# Antibody Fv substitutions against a Burkholderiales DUF6968 family protein

Target sequence: MPRTALRRIIAKRTYDLAAESGTGSRPVTLAISEPQREPGSGSYRCFYRIAGLQYPVLRYAAGADAVQALLLATVNAASLLYTSDEWKQGRLTQHGSRNLDLPAISRVFGEAVPDKTLELVV

Starting Fv, each chain numbered sequentially: VH: EVQLVESGGGLVQPGGSLRLSCAASGFTLSSYTIHWVRQAPGKGLEWVASINGRDGSTSYADSVKGRFTISADTSKNTAYLQMNSLRAEDTAVYYCARDPDNLDDEERIYLGGLDYWGQGTLVTVSS VL: DIQMTQSPSSLSASVGDRVTITCRASQSIEFLLAWYQQKPGKAPKLLIYSADELESGVPSRFSGSRSGTDFTLTISSLQPEDFATYYCQQYDRTPYTFGQGTKVEIK

A model of the two together, with the target as the first chain:
Amino acid sequence: MPRTALRRIIAKRTYDLAAESGTGSRPVTLAISEPQREPGSGSYRCFYRIAGLQYPVLRYAAGADAVQALLLATVNAASLLYTSDEWKQGRLTQHGSRNLDLPAISRVFGEAVPDKTLELVV
Amino acid sequence: EVQLVESGGGLVQPGGSLRLSCAASGFTLSSYTIHWVRQAPGKGLEWVASINGRDGSTSYADSVKGRFTISADTSKNTAYLQMNSLRAEDTAVYYCARDPDNLDDEERIYLGGLDYWGQGTLVTVSS
Amino acid sequence: DIQMTQSPSSLSASVGDRVTITCRASQSIEFLLAWYQQKPGKAPKLLIYSADELESGVPSRFSGSRSGTDFTLTISSLQPEDFATYYCQQYDRTPYTFGQGTKVEIK
């Protein structure tokens, strides 16, 4: 019996979200699933989930292969976390740091890619 | 086998109260979100409320806020919908349905949809 | 709140016809849309999740697609058991609103 609605988690990380009152915290989890080839096409989808923010997040990135889908999923997850209200308010941290230790678009394409190319992507 | 069984429906007067139960079997309630969805006779589906079985967080449709309370008892693997101040427009078949909320750190992500539904329980609000 | 506008409200079709039902979200819901089938006196049954993914056990004549905030359920060759009412539902954020339904009737 195929369980096509399920995707196996291959990586996860937990962050700390401070309460708005400043007392107490709760977990925010990022889960990244195994990239899978979409039926009928050559593209891969890598689903990821962020739990513990105001609204749950379930998204995917698509790639020409599993590596590209995974890299894009990770970068897109980072973008969602770094643009979240929780992070902007300084409440979302990893071990007390606002550095979530996730790749940014510039780090993925780094110094090996011209600055104009990075500006076009952003 | 995953099953959801609603109970507690019946005839009640306007302003009255009723508590619906949604007994779950074949899965652990604490790993899922339970939704109540209602359908007035001859009408479409209307989402009513949900409760995340893991952290207990709840959400309600505006039409029922302040009157209905969704809750869960994980020891009985059962969700409840307490309905107060009932009105004629609350007359409907009430379904409970399962949402595999993969927002915890389980090994899998569920991609959505209410995958299992109960058969419904009829609530009639009439003088 | 996100409104789901479903069309048509009803349609008549013959066995073998291609049937298309549409659903439009009032704002972005990404791919977080499901389609359900409901027969009289029965609970709804999940057909499609994530806009275009087929639920286990659902015949391949059913398919879903997305273009922006427009979503489509297609039945490529209508069968006698497909005469039912179909609903879309967004599950991106609460309240998890349904479309008003599309009744598919035999011609």

All structures and binding outcomes here are computed predictions, not assay results.

## Heavy E107D, heavy R108Y, light F31L

In CDR-H3, E107 pairs backbones with target I9, and R108 touches target L6 near the like-charged R3. In CDR-L1, F31 rests on target F47, L58, R59 and Y60. Our read on this mutant: probably a loss in affinity, so the starting design remains the current lead.

Heavy D107 keeps the pairing and Y108 reaches target L6 and R8, but light L31 retains only target Y60. The shifted pose and thinner light-chain packing may explain the loss.

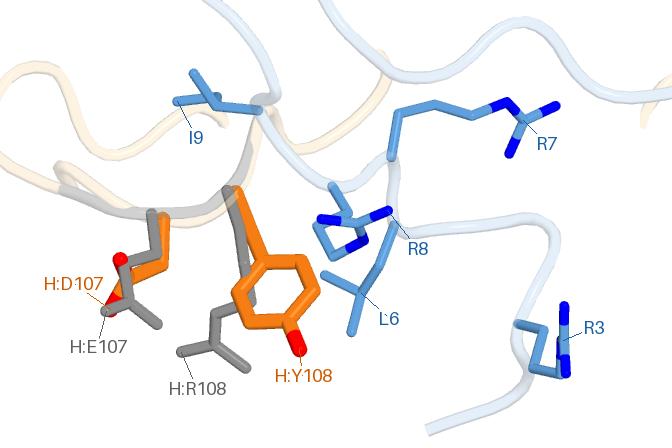
Heavy R108Y and E107D near target R3, L6, R7, R8 and I9, with old side chains gray, new ones orange and target residues blue. Each close-up shows one of several predicted models, with close polar atoms joined by dashes; the text goes by what most predictions agree on, which may be fewer bonds.

## Light F31L, light L32Y

These CDR-L1 neighbors share target L58, and F31 also covers target F47, R59 and Y60. Predicted affinity is far lower than the current lead's.

No reliable pose emerges, so contacts cannot explain the result.

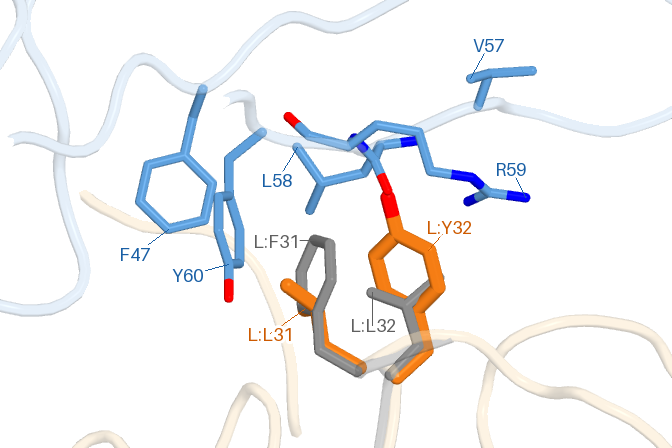
Light F31L and L32Y overlaid on the earlier pose, near target F47 and V57–Y60.

## Heavy N102L, heavy Y110W, heavy L111P

In CDR-H3, N102 hydrogen-bonds through its backbone to target R49, and Y110 touches target A5 and L6. L111 pairs backbones with target A5 and lies against R7, F47 and L58. Together, the substitutions yield a looser predicted binder.

The pose is uncertain. Proline lacks an amide hydrogen and could disrupt the pairing, though its effect is not isolated.

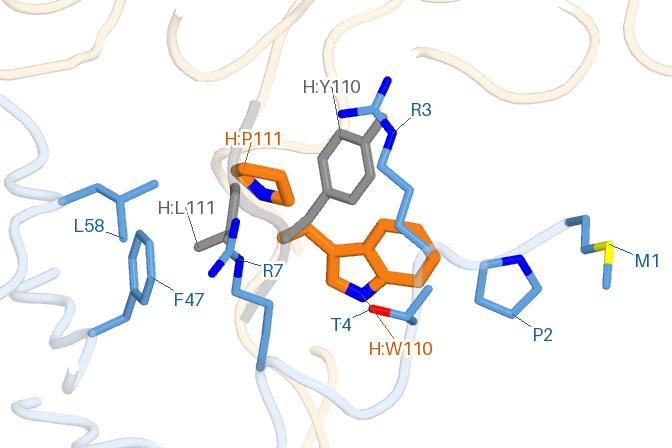
Heavy L111P and Y110W near target M1–T4, R7, F47 and L58.

## Heavy E107D, heavy R108E, light T94L

Heavy E107 and R108 meet target I9 and L6, respectively, while light T94 in CDR-L3 has no stable contact. Modelled binding drops sharply.

There is no dependable pose to interpret. Glutamate might seem suited to the nearby target R3, but this combination gives that idea no support.

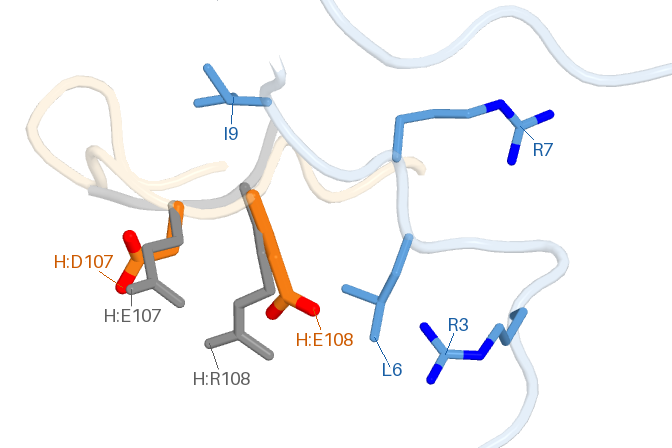
Heavy R108E and E107D near target R3, L6, R7 and I9.

## Light F31L, light D92N

Light F31 covers target F47 and L58–Y60, and D92 in CDR-L3 forms a salt bridge with target R59. We read this mutant as a probable gain in affinity, and it becomes the current lead.

Light L31 contacts target R59 and Y60, while N92 gives up the bridge and grazes target P56. Heavy D104 gains a salt bridge to target R49, and heavy E106 a backbone hydrogen bond to target K12. These may outweigh the losses. F31L also appears in weaker mutants, so its value seems to depend on context.

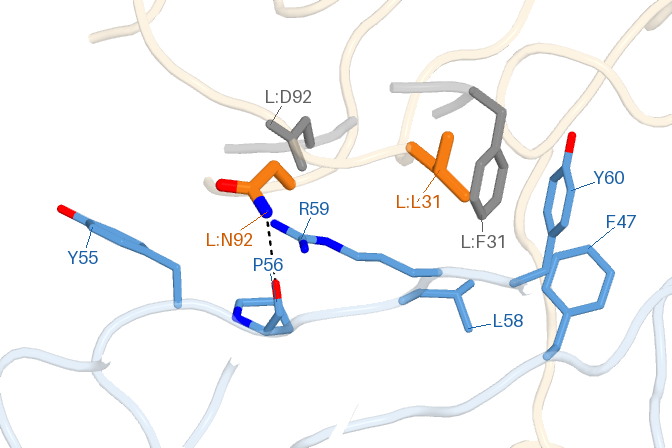
Light F31L and D92N near target F47, Y55, P56 and L58–Y60.

## Heavy D104E, light L32Y, light L54G

Heavy D104 in CDR-H3 bridges to target R49, light L32 touches target L58, and light L54 in CDR-L2 has no lasting contact. Predicted affinity is higher, and all three substitutions carry forward.

Heavy E104 keeps the bridge and adds packing against target R49, while light G54 stays uninvolved. Light Y32 spreads across target P56, V57 and L58, and light L31 gains contact with target F47 and backbone pairing with L58. Fuller coverage of this strand plausibly helps. The same L31/Y32 pair fared badly earlier, so the accompanying substitutions evidently matter.

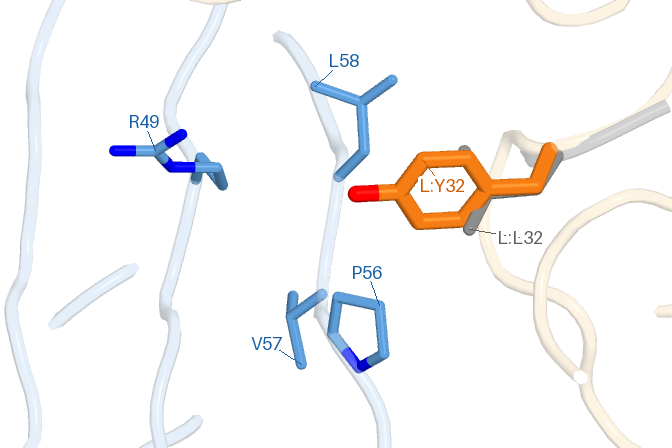
Light L32Y with target R49, P56, V57 and L58.

## Heavy D101R, heavy L103G, heavy R108Y

Within CDR-H3, D101 has no persistent contact, while L103 and R108 both touch target L6. The set yields a tighter predicted binder, which becomes the current lead.

Heavy R101 and G103 make no stable contacts, but Y108 lies against target L6 and R8, and I109 picks up target Y48. Heavy E104 loses its packing on target R49, and E106 its bond to target K12. Tyrosine may suit this arginine-rich stretch by offering a flat surface without positive charge, although it was also part of the first, weaker mutant.

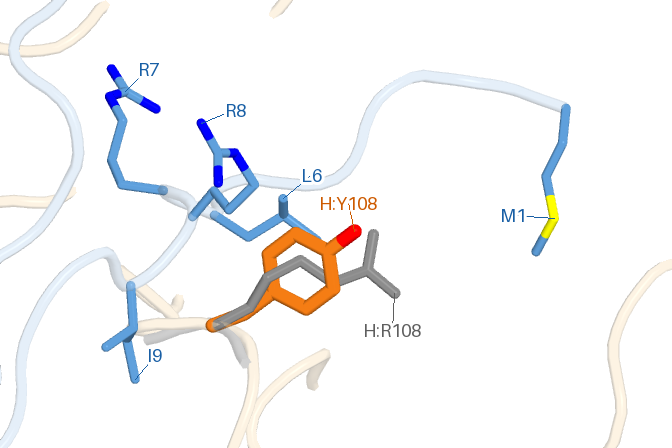
Heavy R108Y near target M1 and L6–I9.

## Heavy E107P, heavy I109R

Heavy E107 and I109 pair backbones with target I9 and R7, respectively, and I109 nestles among target I9, A31, Y48 and R49. Binding falls steeply in the model.

No credible pose is found. Proline could break the pairing, and arginine would put charge into a largely nonpolar site beside target R49.

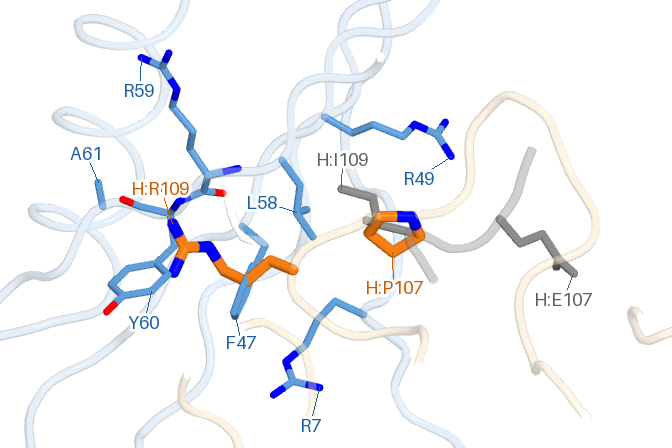
Heavy I109R and E107P overlaid on the earlier pose, near target R7, F47, R49 and L58–A61.

## Heavy I109V, light Y49K, light S50D

Heavy I109 fills the site around target I9, A31, Y48 and R49. Light framework Y49 rests on target A5, and S50 in CDR-L2 brushes target F47 and L58. Our read is a probable large loss in affinity.

Heavy V109 keeps its backbone pairing but loses target A31 and Y48, and heavy L111 loses target R7 and L58. Light K49 and D50 only skim the target. New hydrogen bonds from CDR-H3 apparently cannot make up for the lost packing.

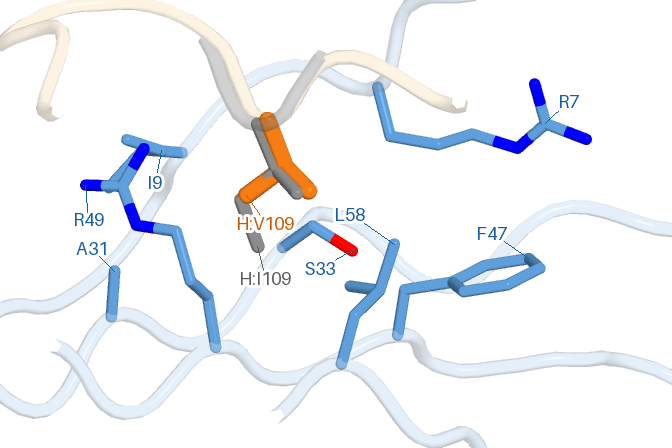
Heavy I109V with target R7, I9, A31, S33, F47, R49 and L58.

## Heavy E107D, light T94S

Heavy E107 holds target I9 through its backbone, and light T94 makes no regular contact. Predicted affinity is similar, so the current lead stays.

Heavy D107 preserves the pairing, light S94 remains uninvolved, and heavy E106 regains its bond to target K12. A backbone interaction probably works equally well with either acid.

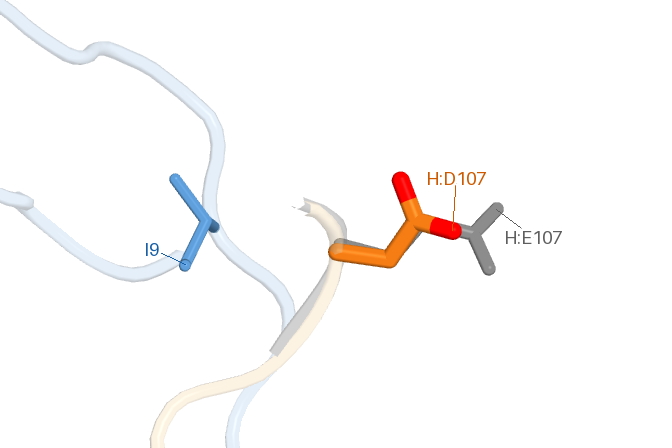
Heavy E107D beside target I9.

## Heavy E107D, heavy Y108E, light N92Y

Heavy E107 pairs with target I9, heavy Y108 covers target L6 and R8, and light N92 now hydrogen-bonds to the backbone of target P56. The result is a much looser predicted binder.

The pose cannot be trusted. Since E107D was just tolerated, suspicion falls on losing the ring at heavy 108 or adding bulk at light 92.

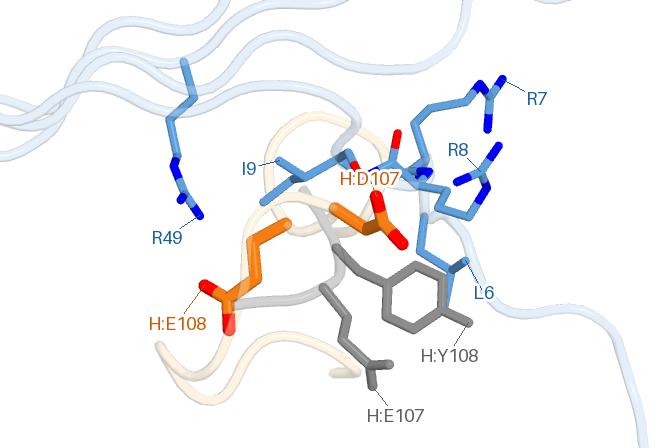
Heavy E107D and Y108E overlaid on the earlier pose, near target L6–I9 and R49.

## Heavy S30R, heavy E107D

Heavy S30 in CDR-H1 has no consistent contact, and E107 pairs with target I9. Modelled binding holds steady, and neither substitution is kept.

Heavy R30 finds no partner and D107 retains the pairing, which likely explains the unchanged outcome.

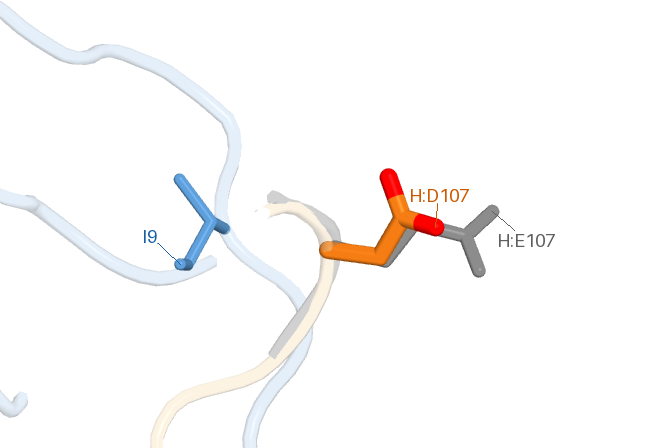
Heavy E107D next to target I9.

## Heavy E104W, light L31V

Heavy E104 no longer has a stable contact. Light L31 pairs backbones with target L58 and lies along L58–Y60. We read this mutant as probably much weaker in affinity.

The pose moves. Heavy W104 reaches target T29, R49 and A51, but light V31 touches only target R45 and Y60, and light Y32 leaves target P56. Loosening CDR-L1 from its strand may cost more than tryptophan adds.

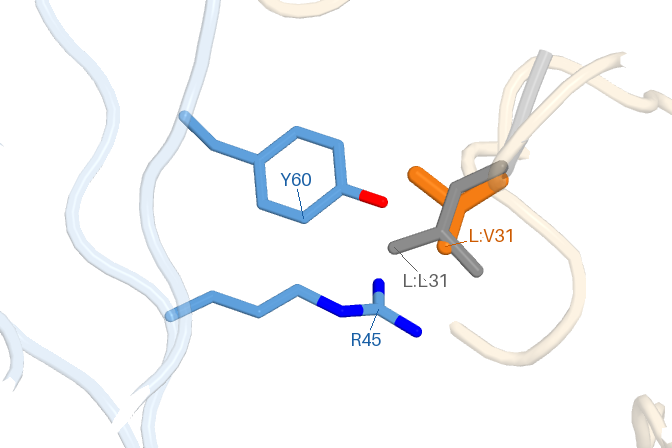
Light L31V near target R45 and Y60, with the old binder overlaid on the new pose.

## Heavy Y32D, light R93K

Heavy Y32 in CDR-H1 has no sustained contact, while light R93 in CDR-L3 leans on target Y55. Predicted affinity is far lower.

Neither new residue engages the target. Light L31 loses its pairing with target L58, and light Y32 and N92 lose target P56. Arginine's flat guanidinium may suit target Y55 better than lysine does, but an indirect effect of heavy Y32D is also possible.

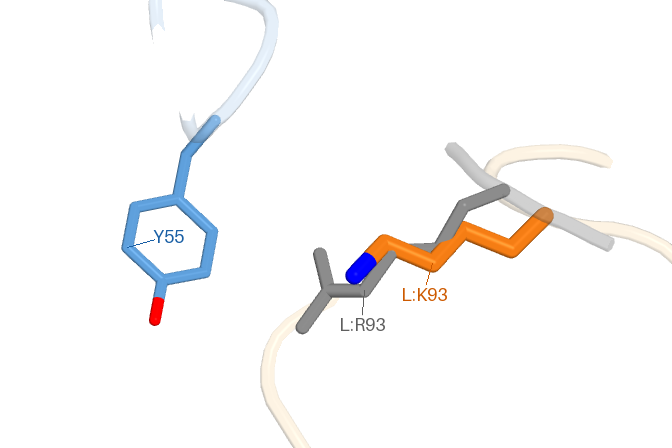
Light R93K beside target Y55.

## Final design

The best design carries heavy D101R, L103G, D104E and R108Y with light F31L, L32Y, L54G and D92N. It is predicted to bind far better than the starting Fv, with a confidently modelled interface.

Final sequence: VH: EVQLVESGGGLVQPGGSLRLSCAASGFTLSSYTIHWVRQAPGKGLEWVASINGRDGSTSYADSVKGRFTISADTSKNTAYLQMNSLRAEDTAVYYCARDPRNGEDEEYIYLGGLDYWGQGTLVTVSS VL: DIQMTQSPSSLSASVGDRVTITCRASQSIELYLAWYQQKPGKAPKLLIYSADEGESGVPSRFSGSRSGTDFTLTISSLQPEDFATYYCQQYNRTPYTFGQGTKVEIK

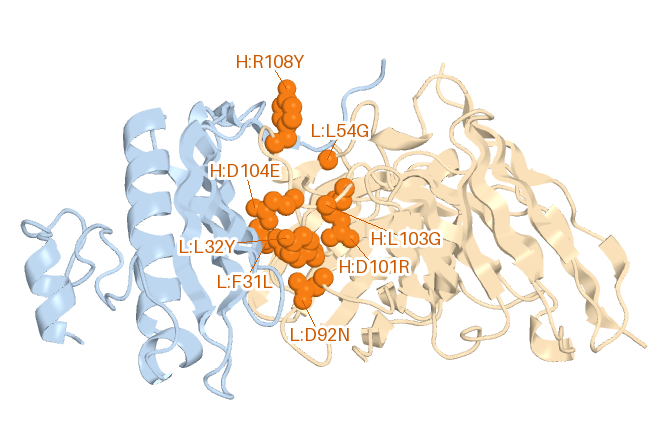
The final complex, with the target pale blue, the binder pale orange and side chains that differ from the start as orange spheres.

## What the target favors

The predictions favor a CDR-H3 whose heavy 107, 109 and 111 pair backbones with target I9, R7 and A5. Heavy 107 accepts glutamate or aspartate. The best design has tyrosine at heavy 108 against target L6 and R8, with isoleucine at 109 and leucine at 111 supplying nonpolar packing.

On the light chain, they favor L31, Y32, N92 and R93 together along target Y55–Y60. Acids complement the surrounding positive charges: light E30 meets target R59, light D52 and E53 meet target R45, light E53 also meets target R7, and heavy E106 meets target K12.

The predictions argue against proline in the paired stretch, glutamate at heavy 108, arginine or valine at heavy 109, and substitutions that loosen the light chain from target P56–L58. Every mutant combines substitutions, so these single-position preferences remain inferences.